How does a protein grip a surface where positive charges sit among oily and aromatic side chains? Charges are costly to strip of water unless they find partners, while nonpolar groups favor being covered. That is the problem posed by this largely helical site on a DUF2087 domain-containing protein from Frigidibacter.

The target: MLDKTITNALLALRAQIIRENLDGLEHVNALLIQRGIDPAAQHVRRKIPVDSCKQREVKMIVLEALRGGAKRPAEIGAHFIACKPEVAPDRAMLRVYRAIYKMRDGGAVVKDGGAWRLAQ

The starting binder, a nanobody: QVQLVESGGGSVQAGGSLRLSCAASGNTSSIDFVGWFRQAPGKEREGVAALNLGNRKPYYADSVKGRFTVSLDNAKNTVYLQMNSLKPEDTALYYCAATDIGGVDDPEEVDIYQYWGQGTQVTVSA

Computed backbone of the complex, before any changes:
């Protein structure tokens, strides 16, 4: 009973880590393996499906990346690549920078040191 | 499309000078910045100098400021990098690059440039 409750909590945490791209997946997988559960057999979809995010415009990807606060361009690039993994990293960063500067000129974002944030 | 061809590289003794050329061809009217970059063996590519083509404002890395000068010959569609007081630490493969992104705050940032030349070697011996 307690062991099943702990196992269910680990599976729920693992699903949340994957969906939200959080740290700690390797630790949770290790705990599941210790309990005889194969993490590779678990089917967890990301919160934003790759196919729907794949069609998303760069501006929207940038806005979504910045909703949690200021982000460095490399962090925004990581969000872009997660949505469009077929795009080479150097091409992804070019698209991100082009969008950022266009959005700055339109007043949607501002530079905050080495990072960018939504304008207030 | 824009094509960039560097020339003017070579070997020189410390204290010497070289002038690199970046000849641009193709649809060059959309280009807002030209940058010079260098990469020494085992190191990351780094920005050296850049030129805003609209207002002719130059940008320089601290390591080259006062020694290097970037300029434009608009009639020849060519950007130059005059390198004076060369040091062995300036030894690298030098690239020119161009972007149509305007109003850039950090023109030394490699990731804003979409067109690149093949590079020209500069070797400075002690």
């Amino acid at each position: 009973m307690l062991d099943k409750t702990i196992t269910n909590a680990l599976l729920a945490l693992r699903a949340q880590i994957i969906r939200e791209n959080l740290d700690g997946l390797e630790h949770v997988n290790a705990l599941l393996i210790q309990r005889g559960i194969d993490p590779a057999a678990q089917h967890v979809r990301r919160k934003i499906p790759v196919d729907s995010c794949k069609q998303r415009e760069v501006k929207m990807i940038v806005l979504e990346a910045l909703r949690g606060g200021a982000k460095r361009p490399a962090e925004i690039g990581a969000h872009f690549i997660a949505c469009k993994p077929e795009v080479a990293p150097d091409r992804a960063m070019l698209r991100v920078y082009r969008a950022i500067y266009k959005m700055r000129d339109g007043g949607a974002v501002v530079k905050d040191g080495g990072a960018w944030r939504l304008a207030q | 499309q824009v094509q960039l061809v560097e020339s003017g590289g070579g070997s020189v003794q410390a204290g010497g000078s070289l002038r690199l050329s970046c000849a641009a061809s193709g649809n060059t009217s959309s280009i807002d910045f030209v940058g010079w970059f260098r990469q020494a063996p085992g190191k990351e590519r780094e920005g050296v100098a850049a030129l805003n083509l609209g207002n002719r404002k130059p940008y320089y890395a601290d390591s080259v400021k006062g020694r290097f000068t970037v300029s434009l010959d608009n009639a020849k569609n060519t950007v130059y990098l005059q390198m004076n007081s060369l040091k062995p630490e300036d030894t690298a493969l030098y690239y020119c690059a161009a972007t149509d992104i305007g109003g850039v705050d950090d023109p030394e940032e490699v990731d804003i440039y979409q067109y690149w030349g093949q590079g020209t070697q500069v070797t400075v011996s002690a």

Every structure here is computed and every verdict on binding is a prediction from the modelled interface, not a measurement. Numbering runs sequentially along each chain, not by an antibody scheme. Each candidate carries mutations in the binder and is compared with the reference, the best design so far. At the outset the nanobody meets the target through its CDR3 loop, where all mutations lie unless noted.

Does the pair D105I and I112K raise, lower or preserve binding?

Prediction: It lowers it sharply. In the reference, binder D105 forms a salt bridge with target R104, and binder I112 rests against target Y97. The candidate has no reliable pose. Removing an acid and adding a base plausibly suits this positive surface poorly, though the two effects cannot be separated.

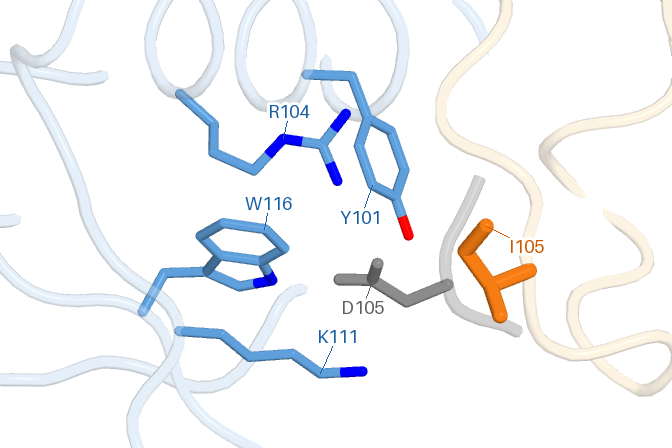
D105I on the earlier pose, near target Y101, R104, K111 and W116, with the old side chain gray, the new orange and the target's residues blue. Dashes in these pictures mark polar contacts in a single prediction; some don't hold up in repeat predictions, and the text doesn't count them.

Do G102K, G103S, V104P and Q114E together leave binding unchanged?

Prediction: No, binding goes up. Binder Q114 hydrogen-bonds to target R98; its replacement, E114, forms salt bridges with both R91 and R98 and still lies against L94. Binder S103 keeps the backbone hydrogen bond to target R104, P104 stays against target Y101, and K102 finds no lasting partner. Target K111 trades its salt bridge from binder D106 to D105, which also reaches target W116. The added acid is an appealing explanation, but it is not isolated. All four mutations enter the reference.

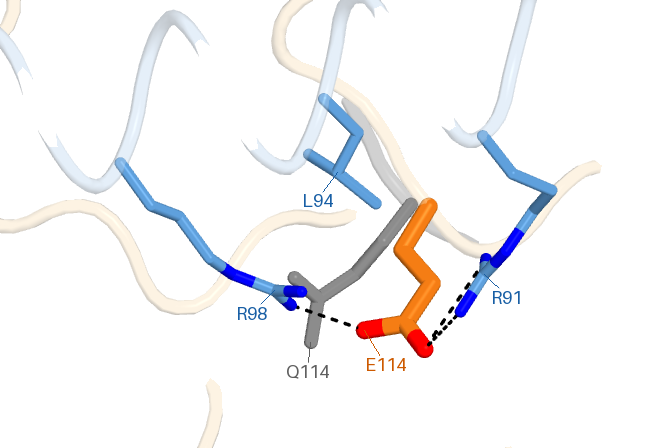
Q114E with target R91, L94 and R98.

Does the P104I candidate show enhanced affinity over the reference?

Prediction: No, greatly diminished. Binder P104 sits against target Y101, and with isoleucine no dependable pose emerges. The starting valine made that same contact, so proline is not essential; isoleucine's extra bulk may be the difficulty.

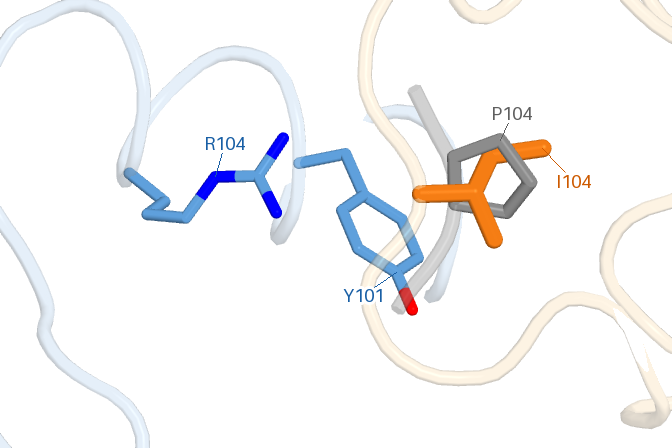
P104I with target Y101 and R104.

Suppose we need a binder at least as good as the reference. Does I112E clear that bar?

Prediction: No, it falls far short. Binder I112 covers target Y97, and the glutamate version cannot be placed with confidence. Even on a positive target, an acid seems unwelcome where its neighbor is an aromatic ring.

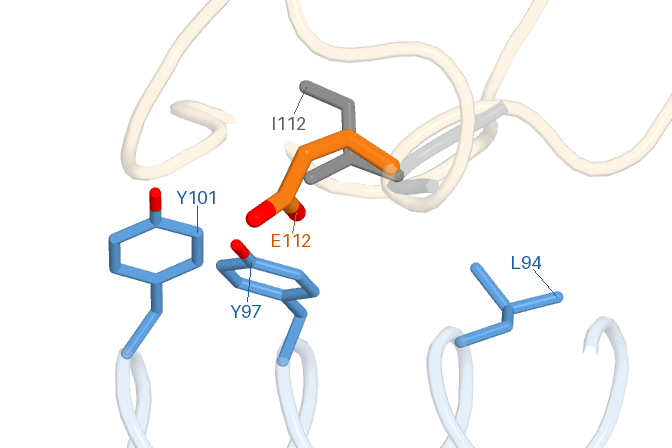
I112E on the earlier pose, near target L94, Y97 and Y101.

Will P104A with D105Y strengthen, weaken or preserve binding?

Prediction: It weakens it greatly. Both original residues touch target Y101, and binder D105 also pairs with target R104 and K111. No trustworthy pose remains. Alanine offers less surface and tyrosine has no negative charge, so either could contribute.

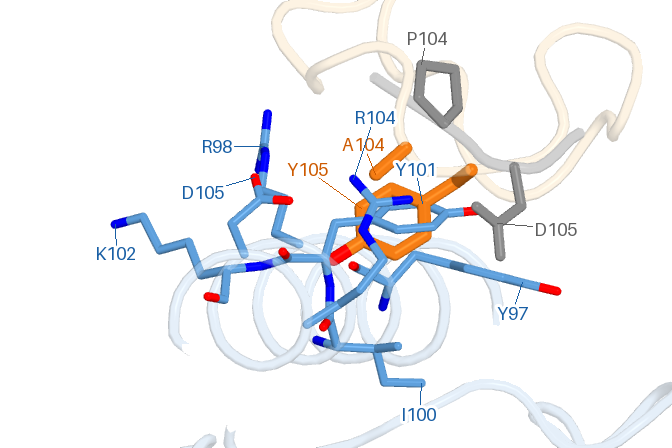
P104A and D105Y on the earlier pose, near target Y97, Y101 and R104.

Is binding unchanged by D100Y, S103R, Y113I and E114D?

Prediction: No, it goes far down. Binder D100 and E114 both pair with target R98, S103 bonds to target R104, and Y113 only grazes target L94. The candidate's position is uncertain. One acid is gone, another is shortened, and an arginine arrives near a target arginine, leaving several suspects.

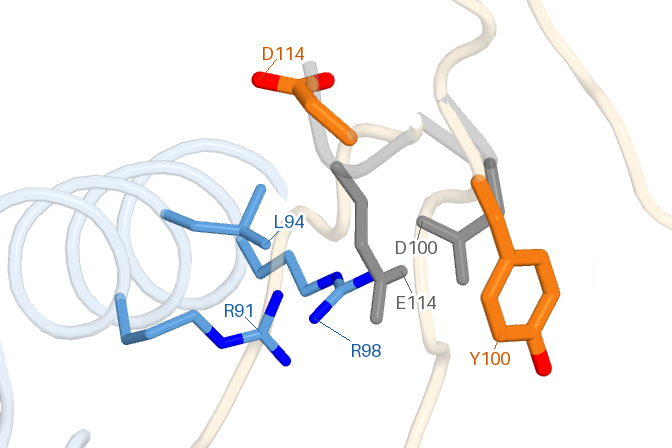
D100Y and E114D on the earlier pose, near target R91, L94 and R98.

Does I101D enhance affinity over the reference?

Prediction: No, affinity is much diminished. Binder I101 nestles against target R98 and Y101, whereas aspartate yields no convincing pose. An arginine nearby might seem to invite an acid, but this position apparently needs nonpolar surface.

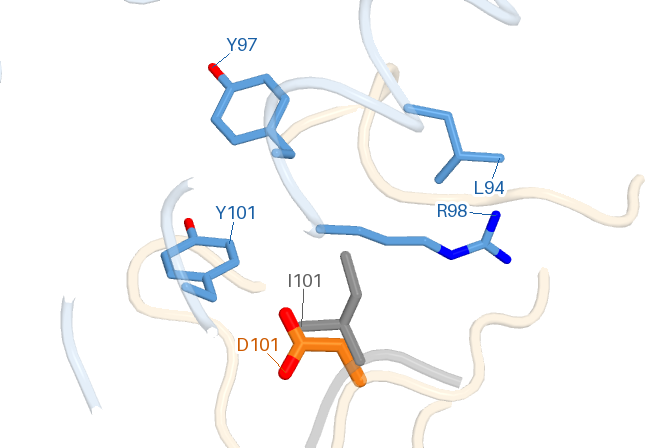
I101D on the earlier pose, near target L94, Y97, R98 and Y101.

Does a candidate with D100S, S103W, D105N and I112Y at least match the reference?

Prediction: No, it falls well short. The two binder aspartates supply salt bridges to target R98, R104 and K111, which neutral replacements cannot form. Large rings also replace the residues meeting target R104 and Y97. With no settled pose, we cannot tell lost charge from crowding.

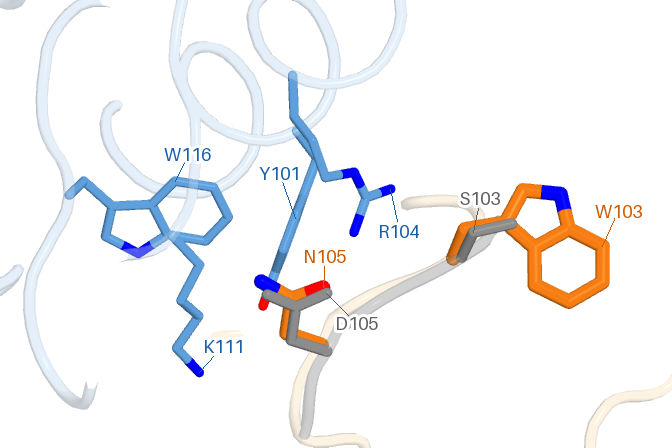
S103W and D105N on the earlier pose, near target Y101, R104, K111 and W116.

What does D105V alone do to binding: raise, lower or preserve it?

Prediction: It lowers it. Valine keeps the backbone hydrogen bond to target Y101 and still touches Y101, K111 and W116, while binder I101 gains contact with target Y97. The salt bridges to target R104 and K111 disappear, however, suggesting that charge contributes something packing does not replace.

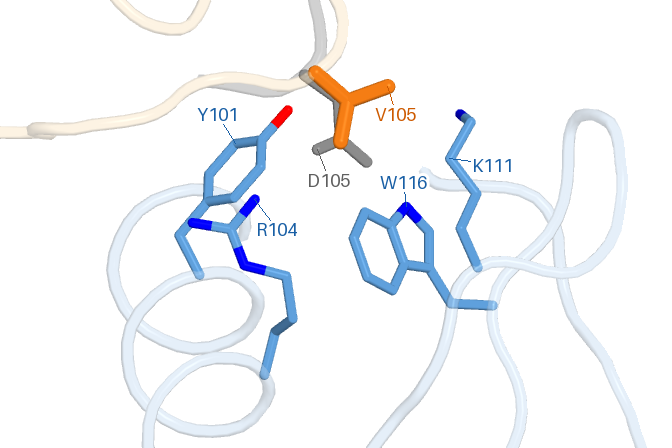
D105V with target Y101, R104, K111 and W116.

Do E109D and E114P leave binding where it is?

Prediction: No, it drops steeply. Binder E109 lies against target Y97, and E114 bridges target R91 and R98. The model finds no firm placement for the candidate. Proline cannot make those bridges and restricts the backbone, though the shorter side chain at 109 may also matter.

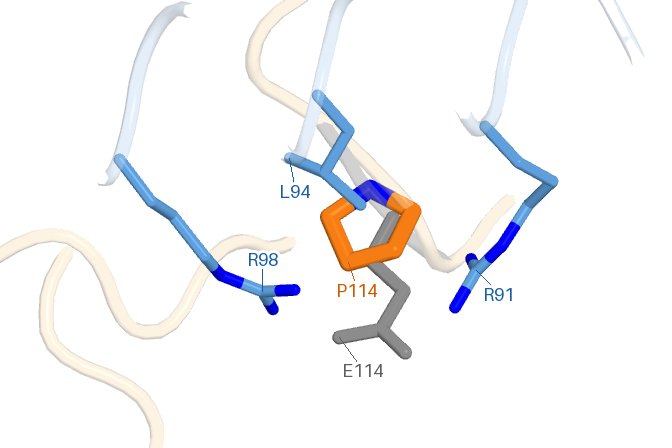
E114P on the earlier pose, near target R91, L94 and R98.

Does combining P104V and D111G give higher affinity than the reference?

Prediction: No, affinity is diminished. Valine still meets target Y101, but glycine only brushes target M93 and Y97, which binder D111 covers. Binder I101 gains target Y97 and D106 regains its bridge to target K111, while D105 loses target W116. The missing side chain at 111 is a plausible cost, though not an isolated one.

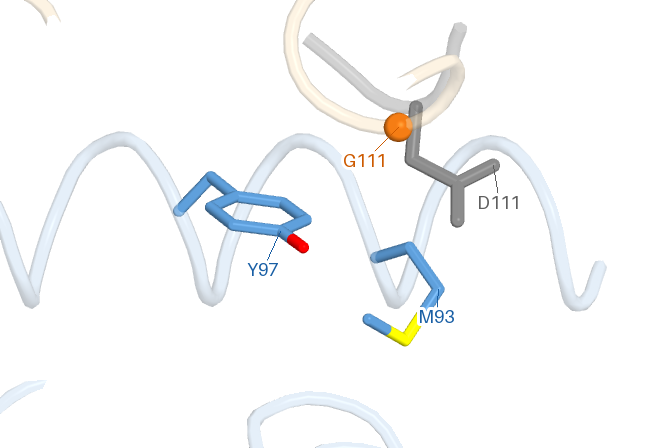
D111G with target M93 and Y97.

If the reference sets the bar, does S103P clear it?

Prediction: No, it misses by a wide margin. Binder S103 hydrogen-bonds through its backbone to target R104, as the starting glycine does. The proline candidate has no clear pose, perhaps because two consecutive prolines deny the loop the shape that bond requires.

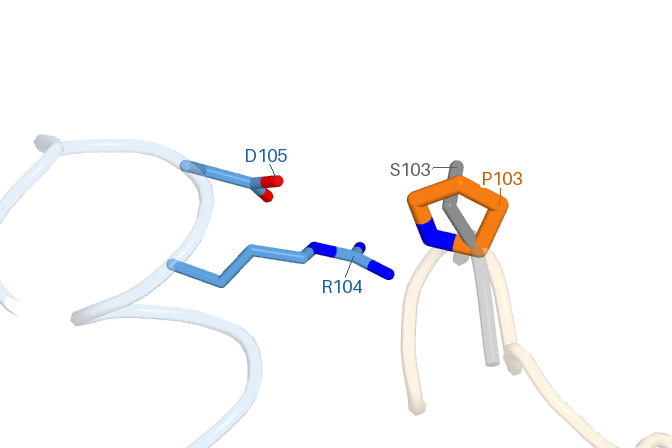
S103P with target R104 and D105.

Do D100N, P104L, E109D and E114G raise, lower or preserve binding?

Prediction: They lower it heavily. Both binder acids that pair with target R98 are removed, along with the bridge to target R91, and the residues meeting target Y101 and Y97 change size. No credible pose results, and no single mutation can be blamed.

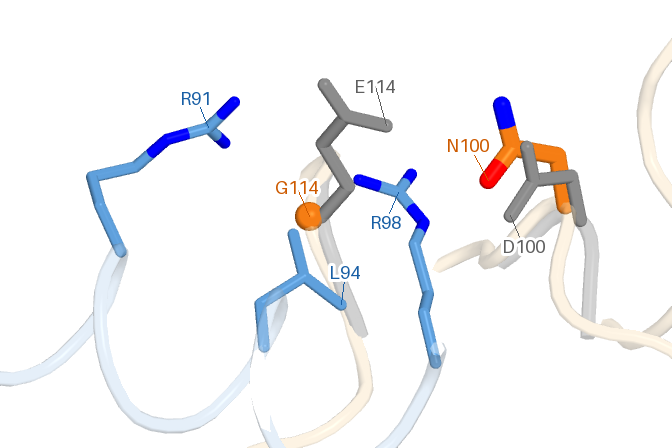
D100N and E114G on the earlier pose, near target R91, L94 and R98.

Does D105V together with D111M leave binding unchanged?

Prediction: No, it goes down drastically. Binder D105 pairs with target R104 and K111, and D111 touches target M93 and Y97. D105V alone retains a pose, but this pair does not. Methionine thus appears to add harm in this background, for reasons the contacts do not reveal.

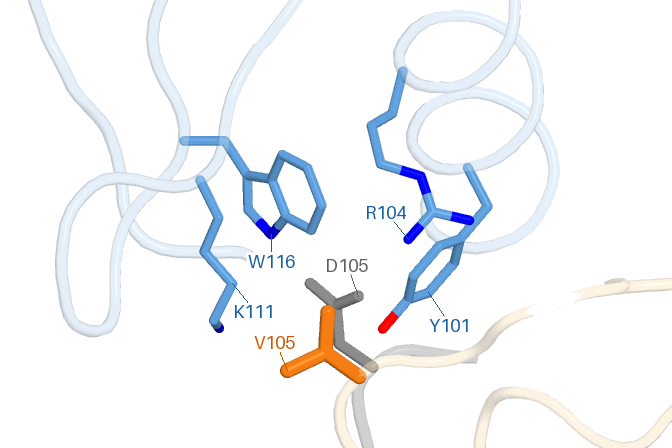
D105V with target Y101, R104, K111 and W116.

Does the I112T candidate have enhanced affinity over the reference?

Prediction: No, strongly diminished. Threonine still touches target Y97, and binder I101 now does too, so the contacts alone do not explain the loss. As with glutamate here, a more polar side chain may cover the ring less favorably than isoleucine.

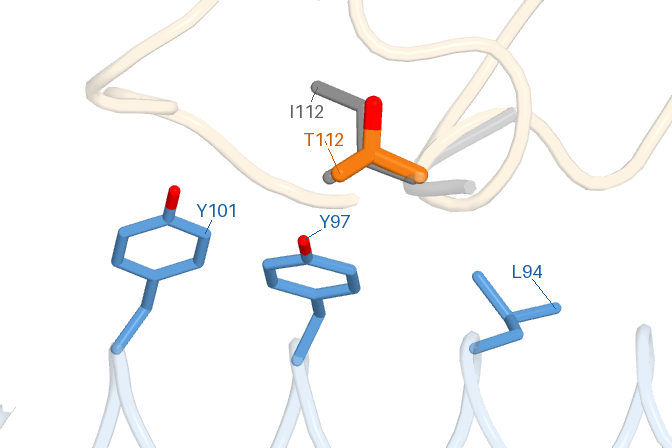
I112T with target L94, Y97 and Y101.

We want nothing weaker than the reference. Does T28I with D111H meet that standard?

Prediction: Yes, and surpasses it. Binder position 28, in CDR1, makes no sustained target contact before or after. Binder H111 touches target M93 and Y97, just as aspartate does. A ring may suit those neighbors better, but the gain belongs to the pair, and both mutations join the reference.

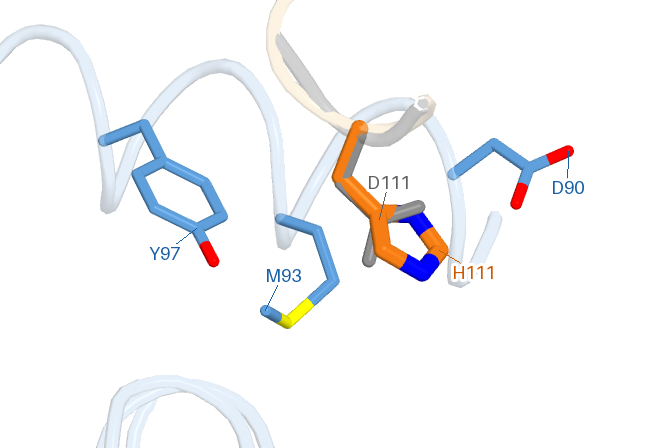
D111H with target D90, M93 and Y97.

Does D32N raise, lower or preserve binding?

Prediction: It raises it. This CDR1 position has no persistent target contact with either side chain. Binder D105 gains another hydrogen bond to target Y101 and gives up its salt bridge with target R104, keeping the one with K111. The effect seems indirect, and the contacts do not establish its cause. D32N is carried forward.

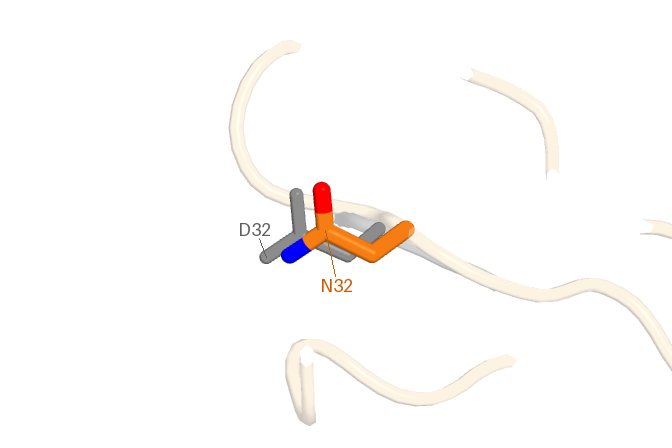
D32N, with no target residue close enough to be drawn.

The best design overall therefore carries T28I, D32N, G102K, G103S, V104P, D111H and Q114E. It is predicted to bind far better than the start, with moderate confidence in the modelled interface.

Its sequence: QVQLVESGGGSVQAGGSLRLSCAASGNISSINFVGWFRQAPGKEREGVAALNLGNRKPYYADSVKGRFTVSLDNAKNTVYLQMNSLKPEDTALYYCAATDIKSPDDPEEVHIYEYWGQGTQVTVSA

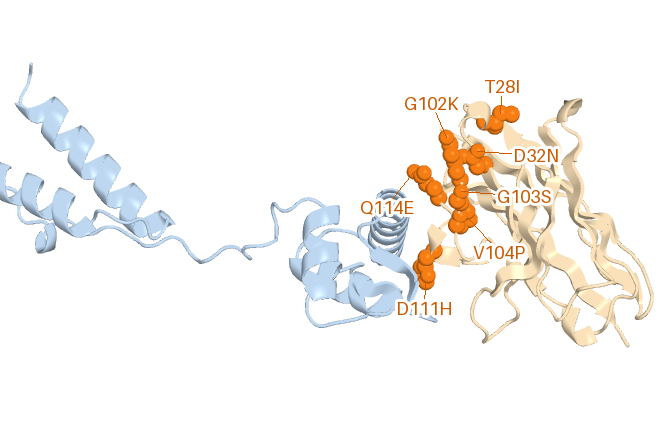
The final complex, target pale blue and binder pale orange, with side chains that differ from the start as orange spheres.

So what does this target want? The predictions favor acids where they can pair with its bases: binder D100 with target R98, E114 with target R91 and R98, and D105 with target K111. Its tyrosines favor nonpolar cover, from binder I101 and a compact P104 at target Y101, and from binder I112 at target Y97, with E109 alongside. Binder 111 seems to want a side chain against target M93 and Y97, histidine in the best design, while a small residue at 103 keeps the backbone bond to target R104.

The predictions argue against an acid at binder 101 or 112, threonine at 112, proline at 103, isoleucine at 104 and trading the acid at 105 for a hydrophobic group. They favor matching each side chain to its immediate neighbors over simply adding negative charge.